Interviewer: The target is a BolA family transcriptional regulator: MNADTIRELIQSGLPGADVRVLGDDGAHFEAVVIAPQFTGRSLVQRHQQVYACLGERMRAEIHALQLRTLSPEEVHKPS

The starting antibody Fv, numbered sequentially along each chain, is: VH: EVQLQQSGTVLARPGASVKMSCEASGYTFNVDIIHWVKQRPGQGLEWIGAILTSSGRKSYIQKFKGKAKLTAVTSTTSVYMELSSLTNEDSAVYYCTLSLFGSPEDYWGQGTLVTVSA VL: EIVLTQSPVTLSVTPGDSVSLSCRASRDVGSRLHWFQQTSHESPRLLIKYASTRLSGIPSRFSGSGSGTDFTLSINSVETEDFGMYFCQQDRGSSYTFGGGTKLEIK

Structure prediction before any mutation:
């Protein structure tokens, strides 16, 4: 399991999203997913959408995937 | 406008370590990923790794694991790269870069020149 | 890891000539191939994003084409400010990689 595979699966499942994944130890990853599909959705709904993009075997292999899910409108807000 | 300001030129001896900084300004983003790139004189560009500033999560290309260490101070716009066990091969200009989410915009720092000599 | 191979290494031309620079990827990168220009000792400048999308402010003499593994940057009627280095870069993978560059120099 590597960051490239995770990114590709999420990108394929969420057309139009900007997806970036960090992690180089094969075990711990963080994905930032900016998707228009997230507008008006709760964090639980967004996370479910991201996990649905992963294959069943891949979901079983991912033990530490942190998610940062944002709609396009949320990206440029002051911190 | 977004700007990436990098720390100044470093002269170092072989075997030493050097720490350089990259500070983003102009926008406050909820999520930033800062990338680092090496360019030896007269040569091409080489990606080193990236750090997510909100969490400190980082990735390195295999060549730079153990050579480079990326850190960020939570709730700041500053990122640091430390290079260890310096050799002549580490003499280069090092850039930090930021590609905005949802935008074609791409920002580069001015570069930090590191010179390693006996 | 995705390797990008640029050719030629050096391209010597006279202002007014039209040129094509090649970038070949070791794996399919779709359209996630970008072109940078580096003139003098300044930071690289993004010219073309996603294989063919010219950024605002980039002269129309620059164009990009290709997808998958074979990409071309074209400069129609080279001007004196165009001499310098050109790099391709991919971000299909989480590890970005750059090509070795093509030097565009005056003949």
């Amino acid at each position: 399991m590597n960051a490239d595979t995770i990114r590709e699966l999420i990108q394929s499942g969420l057309p139009g999203a900007d997806v970036r994944v960090l992690g180089d130890d094969g075990a711990h990853f963080e994905a930032v997913v900016i998707a228009p599909q997230f507008t008006g959705r709760s964090l639980v709904q967004r996370h479910q959408q991201v996990y649905a993009c992963l294959g069943e075997r891949m979901r079983a292999e991912i033990h530490a995937l942190q998610l940062r899910t944002l709609s396009p409108e949320e990206v440029h807000k002051p911190s | 406008e977004v700007q990436l300001q990098q720390s100044g030129t470093v002269l170092a001896r072989p075997g030493a370590s050097v720490k350089m900084s990259c500070e983003a300004s102009g926008y406050t983003f909820n999520v930033d990923i800062i990338h680092w790139v090496k360019q030896r004189p007269g040569q091409g560009l080489e990606w080193i790794g990236a750090i997510l500033t909100s969490s400190g999560r980082k990735s390195y290309i295999q060549k730079f694991k153990g050579k480079a260490k990326l850190t960020a101070v939570t709730s700041t716009t500053s990122v640091y790269m430390e290079l260890s066990s310096l050799t002549n091969e580490d003499s280069a200009v090092y850039y930090c870069t930021l590609s905005l989410f949802g935008s074609p915009e791409d920002y580069w720092g001015q570069g930090t020149l590191v010179t390693v000599s006996a | 890891e995705i390797v990008l191979t640029q050719s030629p290494v050096t391209l010597s031309v006279t202002p007014g000539d039209s040129v094509s620079l090649s970038c070949r990827a070791s794996r399919d990168v779709g359209s996630r191939l970008h072109w940078f220009q580096q003139t003098s000792h300044e930071s690289p400048r993004l010219l073309i994003k996603y294989a063919s999308t010219r950024l605002s402010g980039i002269p129309s003499r620059f164009s990009g084409s290709g997808s998958g593994t074979d990409f071309t940057l074209s400069i129609n009627s080279v001007e004196t400010e165009d001499f310098g280095m050109y790099f391709c870069q991919q971000d299909r993978g989480s590890s970005y990689t750059f090509g070795g560059g093509t030097k565009l120099e005056i003949k």

Designer: Every structure and binding change here is a computed prediction, not an observation.

Interviewer: The first step pairs heavy-chain N30D with light-chain R32K. N30 hydrogen-bonds to the backbone of target E74 and V75 and rests against K77, while R32 sits near the like-charged target R7. Does the antibody bind better?

Designer: No, predicted binding is about the same, so the start remains the reference. D30 has no lasting contact. K32 stays near R7 but adds a hydrogen bond to target Q11, so a loss and a gain may cancel.

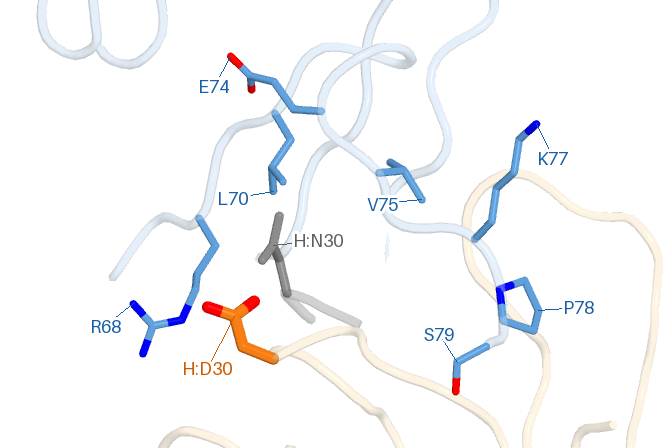
Heavy-chain N30D near target E74, V75 and K77, with the old side chain gray, the new one orange and target residues blue. Dashes in these pictures mark polar contacts in a single prediction; the description keeps to bonds found in a majority of the models.

Interviewer: Next come heavy-chain F29Y and R57M. F29 lies against target H76; R57 contacts target L22 and E30 and hydrogen-bonds to Q66. What affinity change is expected?

Designer: An increase, making this the reference. Y29 reaches target V75 as well as H76. M57 gives up the Q66 bond but lies across target L22, H28, F29 and E30. Broader nonpolar packing may explain the gain, though neither mutation can take the credit alone.

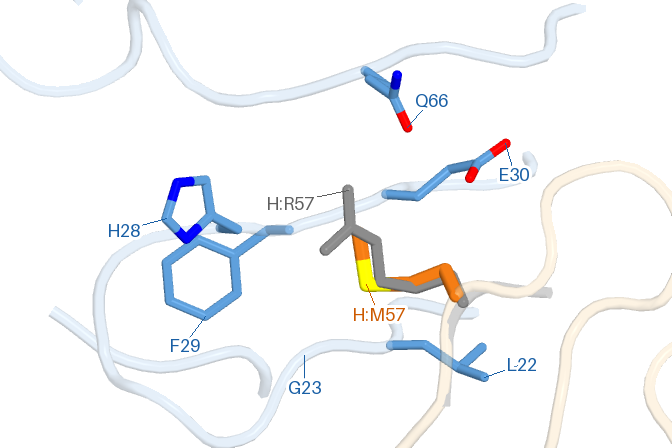
Heavy-chain R57M beside target L22, H28, F29, E30 and Q66.

Interviewer: Take heavy-chain S59F and L100G. S59 hydrogen-bonds to the backbone of target G23, and L100's backbone bonds to target R20. Do you estimate stronger, weaker or preserved binding?

Designer: Weaker, by this estimate. F59 meets target A3 and D24 but cannot make serine's bond. G100 loses hold of R20, as does the neighboring heavy-chain S99. Glycine may loosen that loop, and the ring's new packing apparently does not compensate.

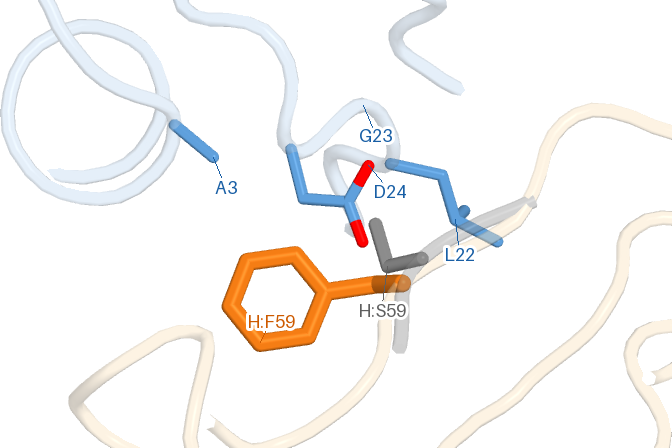
Heavy-chain S59F near target A3, G23 and D24.

Interviewer: Heavy-chain K58 only grazes target L22, G23 and D24, and light-chain G93 is in faint contact with target D4 and R7. Do K58T and G93S reduce affinity?

Designer: No, they are predicted to raise it, and both enter the reference. T58 stays peripheral, while S93 hydrogen-bonds to D4 in the target's helix. A hydroxyl suits that carboxylate and is the visible candidate, but T58 could contribute too.

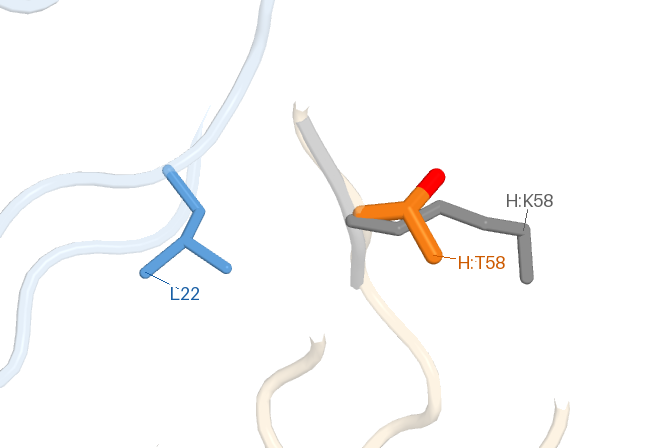
Heavy-chain K58T beside target L22.

Interviewer: In heavy-chain CDR-H3, S99 bonds to target R20 through its backbone, and F101 covers target R20, V32 and I34. Is binding better with S99E and F101M?

Designer: Yes, the prediction is better, and both are kept. E99 forms a salt bridge with R20. M101 retains the ring's partners and adds target D18 and V19. Charge pairing and a flexible side chain that follows the strands' surface could both help.

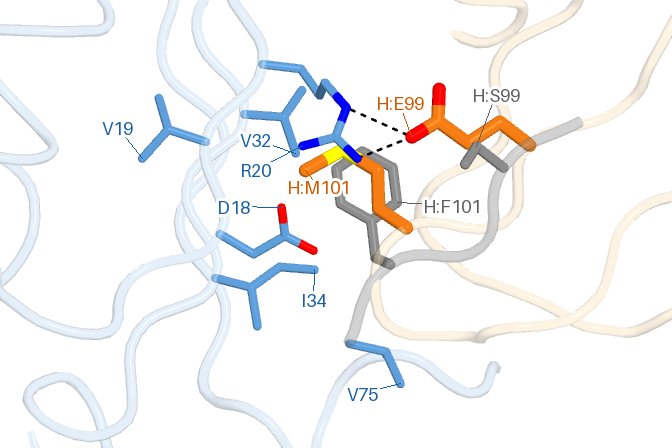
Heavy-chain F101M and S99E near target D18, V19, R20, V32 and I34.

Interviewer: Heavy-chain S55 hydrogen-bonds to target E30, while S59 touches target L22 and bonds to G23's backbone. What do you expect from S55L with S59D?

Designer: A large decrease in predicted affinity. L55 leans on E30 without a hydrogen bond. D59 loses the G23 bond and brings negative charge near target D24, which slips away from heavy-chain Y60 and K65. Lost bonds and repulsion plausibly add up.

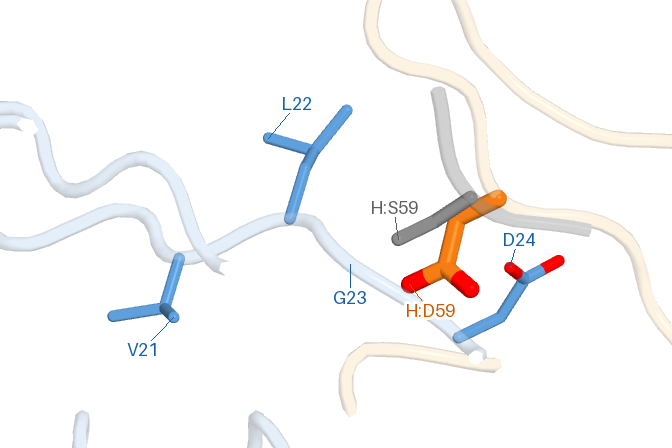
Heavy-chain S59D near target L22, G23 and D24.

Interviewer: In the reference, heavy-chain N30 contacts target R68, L70 and the stretch from E74 to K77, and E99 pairs with R20. What is your estimate for N30L with E99W?

Designer: They should weaken binding. L30 keeps R68 and L70 but loses the E74 to K77 loop, and W99 finds no stable partner. Losing the salt bridge is a likely cost, and leucine's shape may fit poorly too.

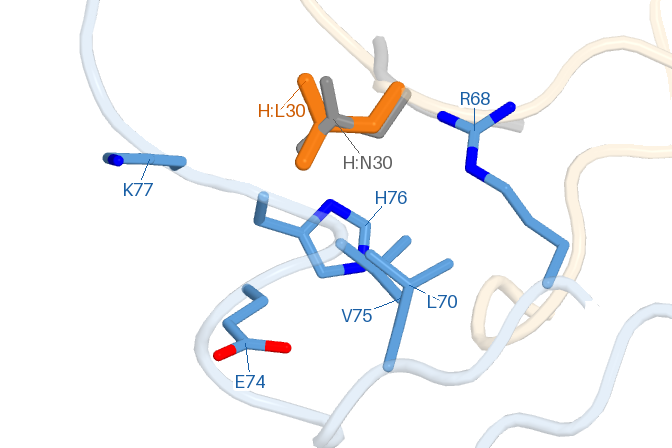
Heavy-chain N30L near target R68, L70 and E74 to K77.

Interviewer: Heavy-chain V31 rests on target V32 and L70, and L52 on target L22, E30 and V32. Do V31Q and L52A lower affinity?

Designer: Yes, sharply, in the prediction. Q31 and A52 merely skim the surface, and heavy-chain N30 loses bonds to target E74 and V75. A polar side chain and a very short one probably leave the hydrophobic patch around V32 poorly covered.

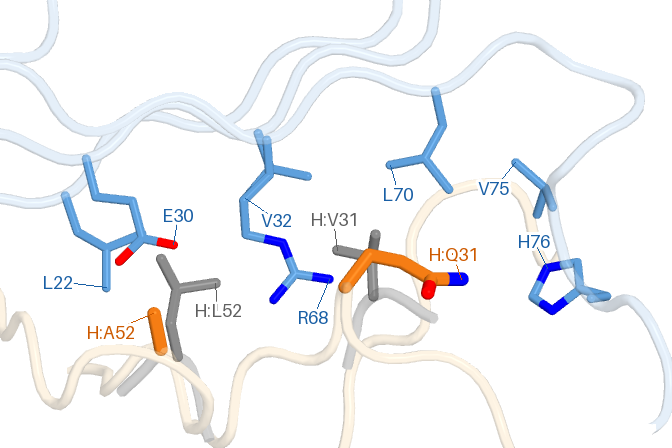
Heavy-chain V31Q and L52A near target L22, E30, V32 and L70.

Interviewer: Light-chain Y96 just brushes target R20. Does Y96T improve binding?

Designer: No, the computed binding is about the same, and Y96 stays. T96 makes no persistent contact, which suggests the ring contributes little.

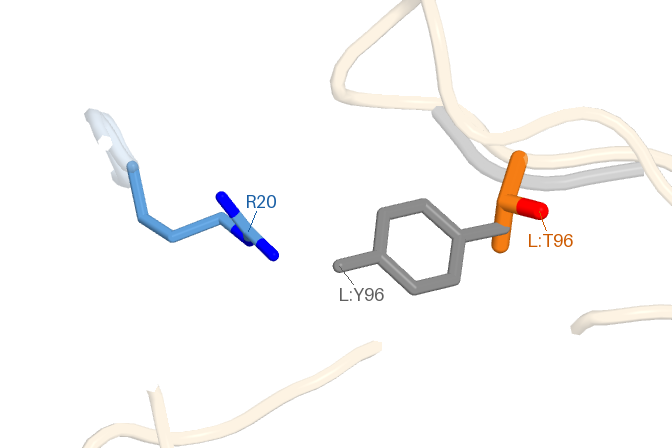
Light-chain Y96T near target R20.

Interviewer: Heavy-chain Y29 lies against target V75 and H76, and M57 against target L22, F29 and E30. How is affinity expected to change with Y29S and M57L?

Designer: It should fall steeply. S29 bonds to V75's backbone but loses the ring's packing, and heavy-chain N30 leaves target L70. L57 keeps methionine's partners, so I suspect the missing ring, although the pair cannot prove it.

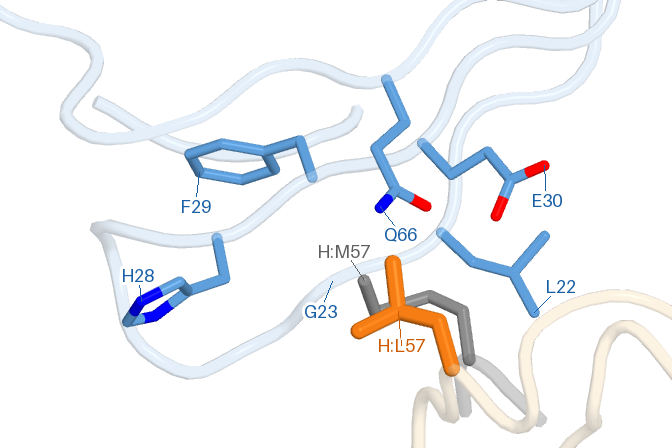
Heavy-chain M57L beside target L22, F29 and E30.

Interviewer: From that same M57 and the lightly engaged Y96, what is your estimate for heavy-chain M57F with light-chain Y96E?

Designer: Binding is preserved, by this estimate, and the reference stands. F57 adds target H28 and Q66, and E96 forms a salt bridge with R20. The contacts do not explain why no gain follows.

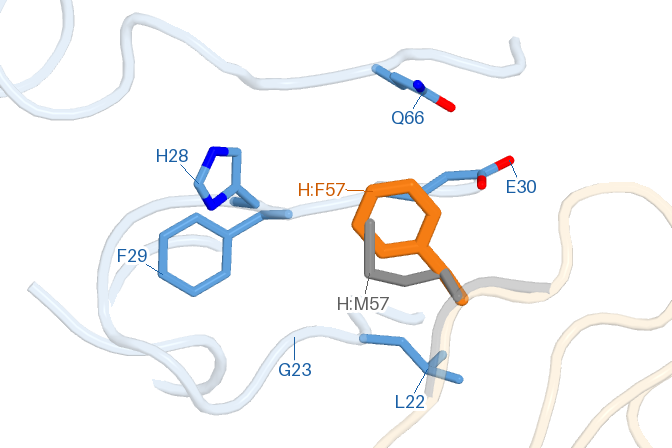
Heavy-chain M57F beside target L22, H28, F29, E30 and Q66.

Interviewer: Heavy-chain L52 spans target L22, E30 and V32. Does L52V by itself reduce affinity?

Designer: Yes, a reduction is predicted. V52 keeps L22 and E30 but falls short of V32. Alanine also misses V32, so reach seems to matter here as well as hydrophobicity.

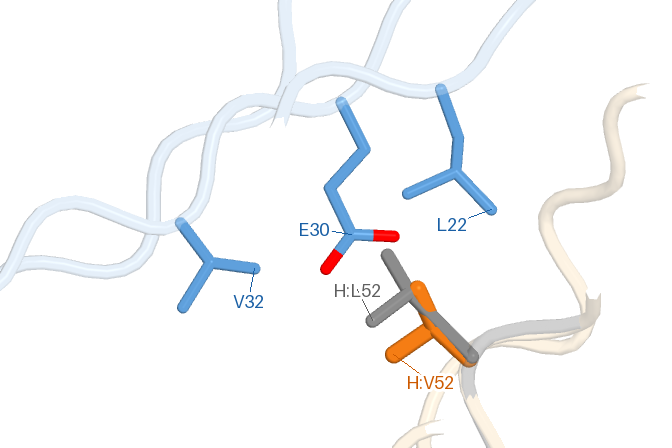
Heavy-chain L52V near target L22, E30 and V32.

Interviewer: Light-chain R92 bonds to target R7 through its backbone, while S94 bonds to target D4 through both backbone and side chain. Is binding better with R92T and S94D?

Designer: No, it is modelled as worse. T92 keeps the backbone bond. D94 keeps its own and touches target A3, but sets a carboxylate beside D4, and light-chain S93 loses its bond there. Repulsion is the likely cause.

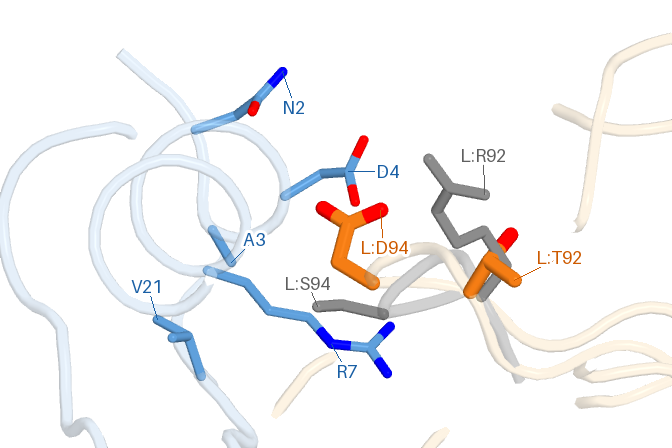
Light-chain S94D and R92T near target A3, D4 and R7.

Interviewer: Heavy-chain Y29 covers target V75 and H76, and M101 spans target D18 to R20, V32 and I34. What change do you expect from Y29T with M101E?

Designer: A large predicted drop. T29 hardly reaches H76, and heavy-chain N30 loses bonds to target R68, E74 and V75. E101 pairs with R20 but sits near the acidic D18 and abandons V19 and V32. Either loss of packing could outweigh the new salt bridge.

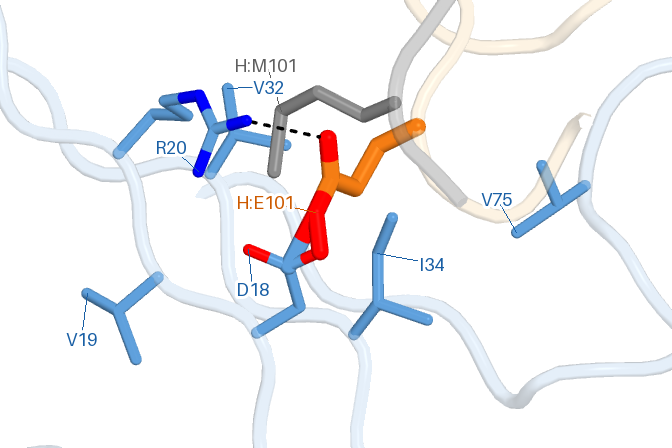
Heavy-chain M101E near target D18, V19, R20, V32 and I34.

Interviewer: Heavy-chain N30 touches target L70, V75 and K77, with hydrogen bonds to R68 and the backbone from E74 to H76. Would you estimate that N30V strengthens, weakens or preserves binding?

Designer: It strengthens predicted binding and is kept. V30 retains its backbone bonds to R68 and V75 and nestles against L70, V75, H76 and K77, while heavy-chain V31 shifts from L70 to R68. Asparagine's amide appears dispensable. Compact valine seems to fit a loop that the aspartate and leucine variants both let go of.

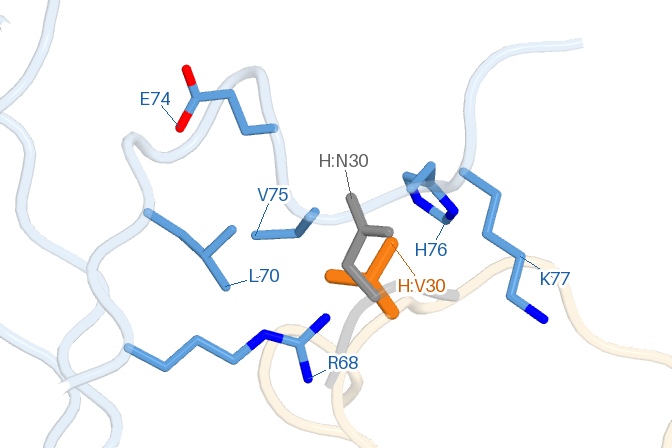
Heavy-chain N30V near target R68, L70, V75, H76 and K77.

Interviewer: Which design is best overall?

Designer: This one, predicted to bind far better than the start, with a confidently modelled interface. It carries heavy-chain F29Y, N30V, R57M, K58T, S99E and F101M, plus light-chain G93S: VH: EVQLQQSGTVLARPGASVKMSCEASGYTYVVDIIHWVKQRPGQGLEWIGAILTSSGMTSYIQKFKGKAKLTAVTSTTSVYMELSSLTNEDSAVYYCTLELMGSPEDYWGQGTLVTVSA VL: EIVLTQSPVTLSVTPGDSVSLSCRASRDVGSRLHWFQQTSHESPRLLIKYASTRLSGIPSRFSGSGSGTDFTLSINSVETEDFGMYFCQQDRSSSYTFGGGTKLEIK

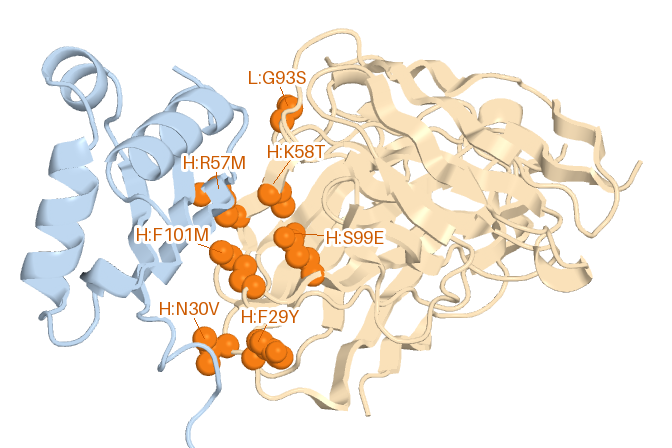
The final complex, with the target pale blue, the antibody pale orange and side chains that differ from the start as orange spheres.

Interviewer: What does this target want from a binder?

Designer: The predictions favor well-fitted nonpolar side chains over its strands and C-terminal loop. On the heavy chain, that means an aromatic ring at 29 against target V75 and H76, valines at 30 and 31, leucine at 52 to reach target V32, and methionines at 57 and 101. Phenylalanine also appears tolerated at 57.

Around that packing, they favor heavy-chain E99 opposite target R20, heavy-chain serines 55 and 59 for target E30 and G23, and light-chain serines 93 and 94 for target D4. Light-chain 96 seems to matter little.

They argue against acids near target D4, D18 or D24, shorter side chains at heavy-chain 29 or 52, and losing the serines' hydrogen bonds. Most of this rests on paired mutations; the preferences for heavy-chain V30 and L52 have the most direct support.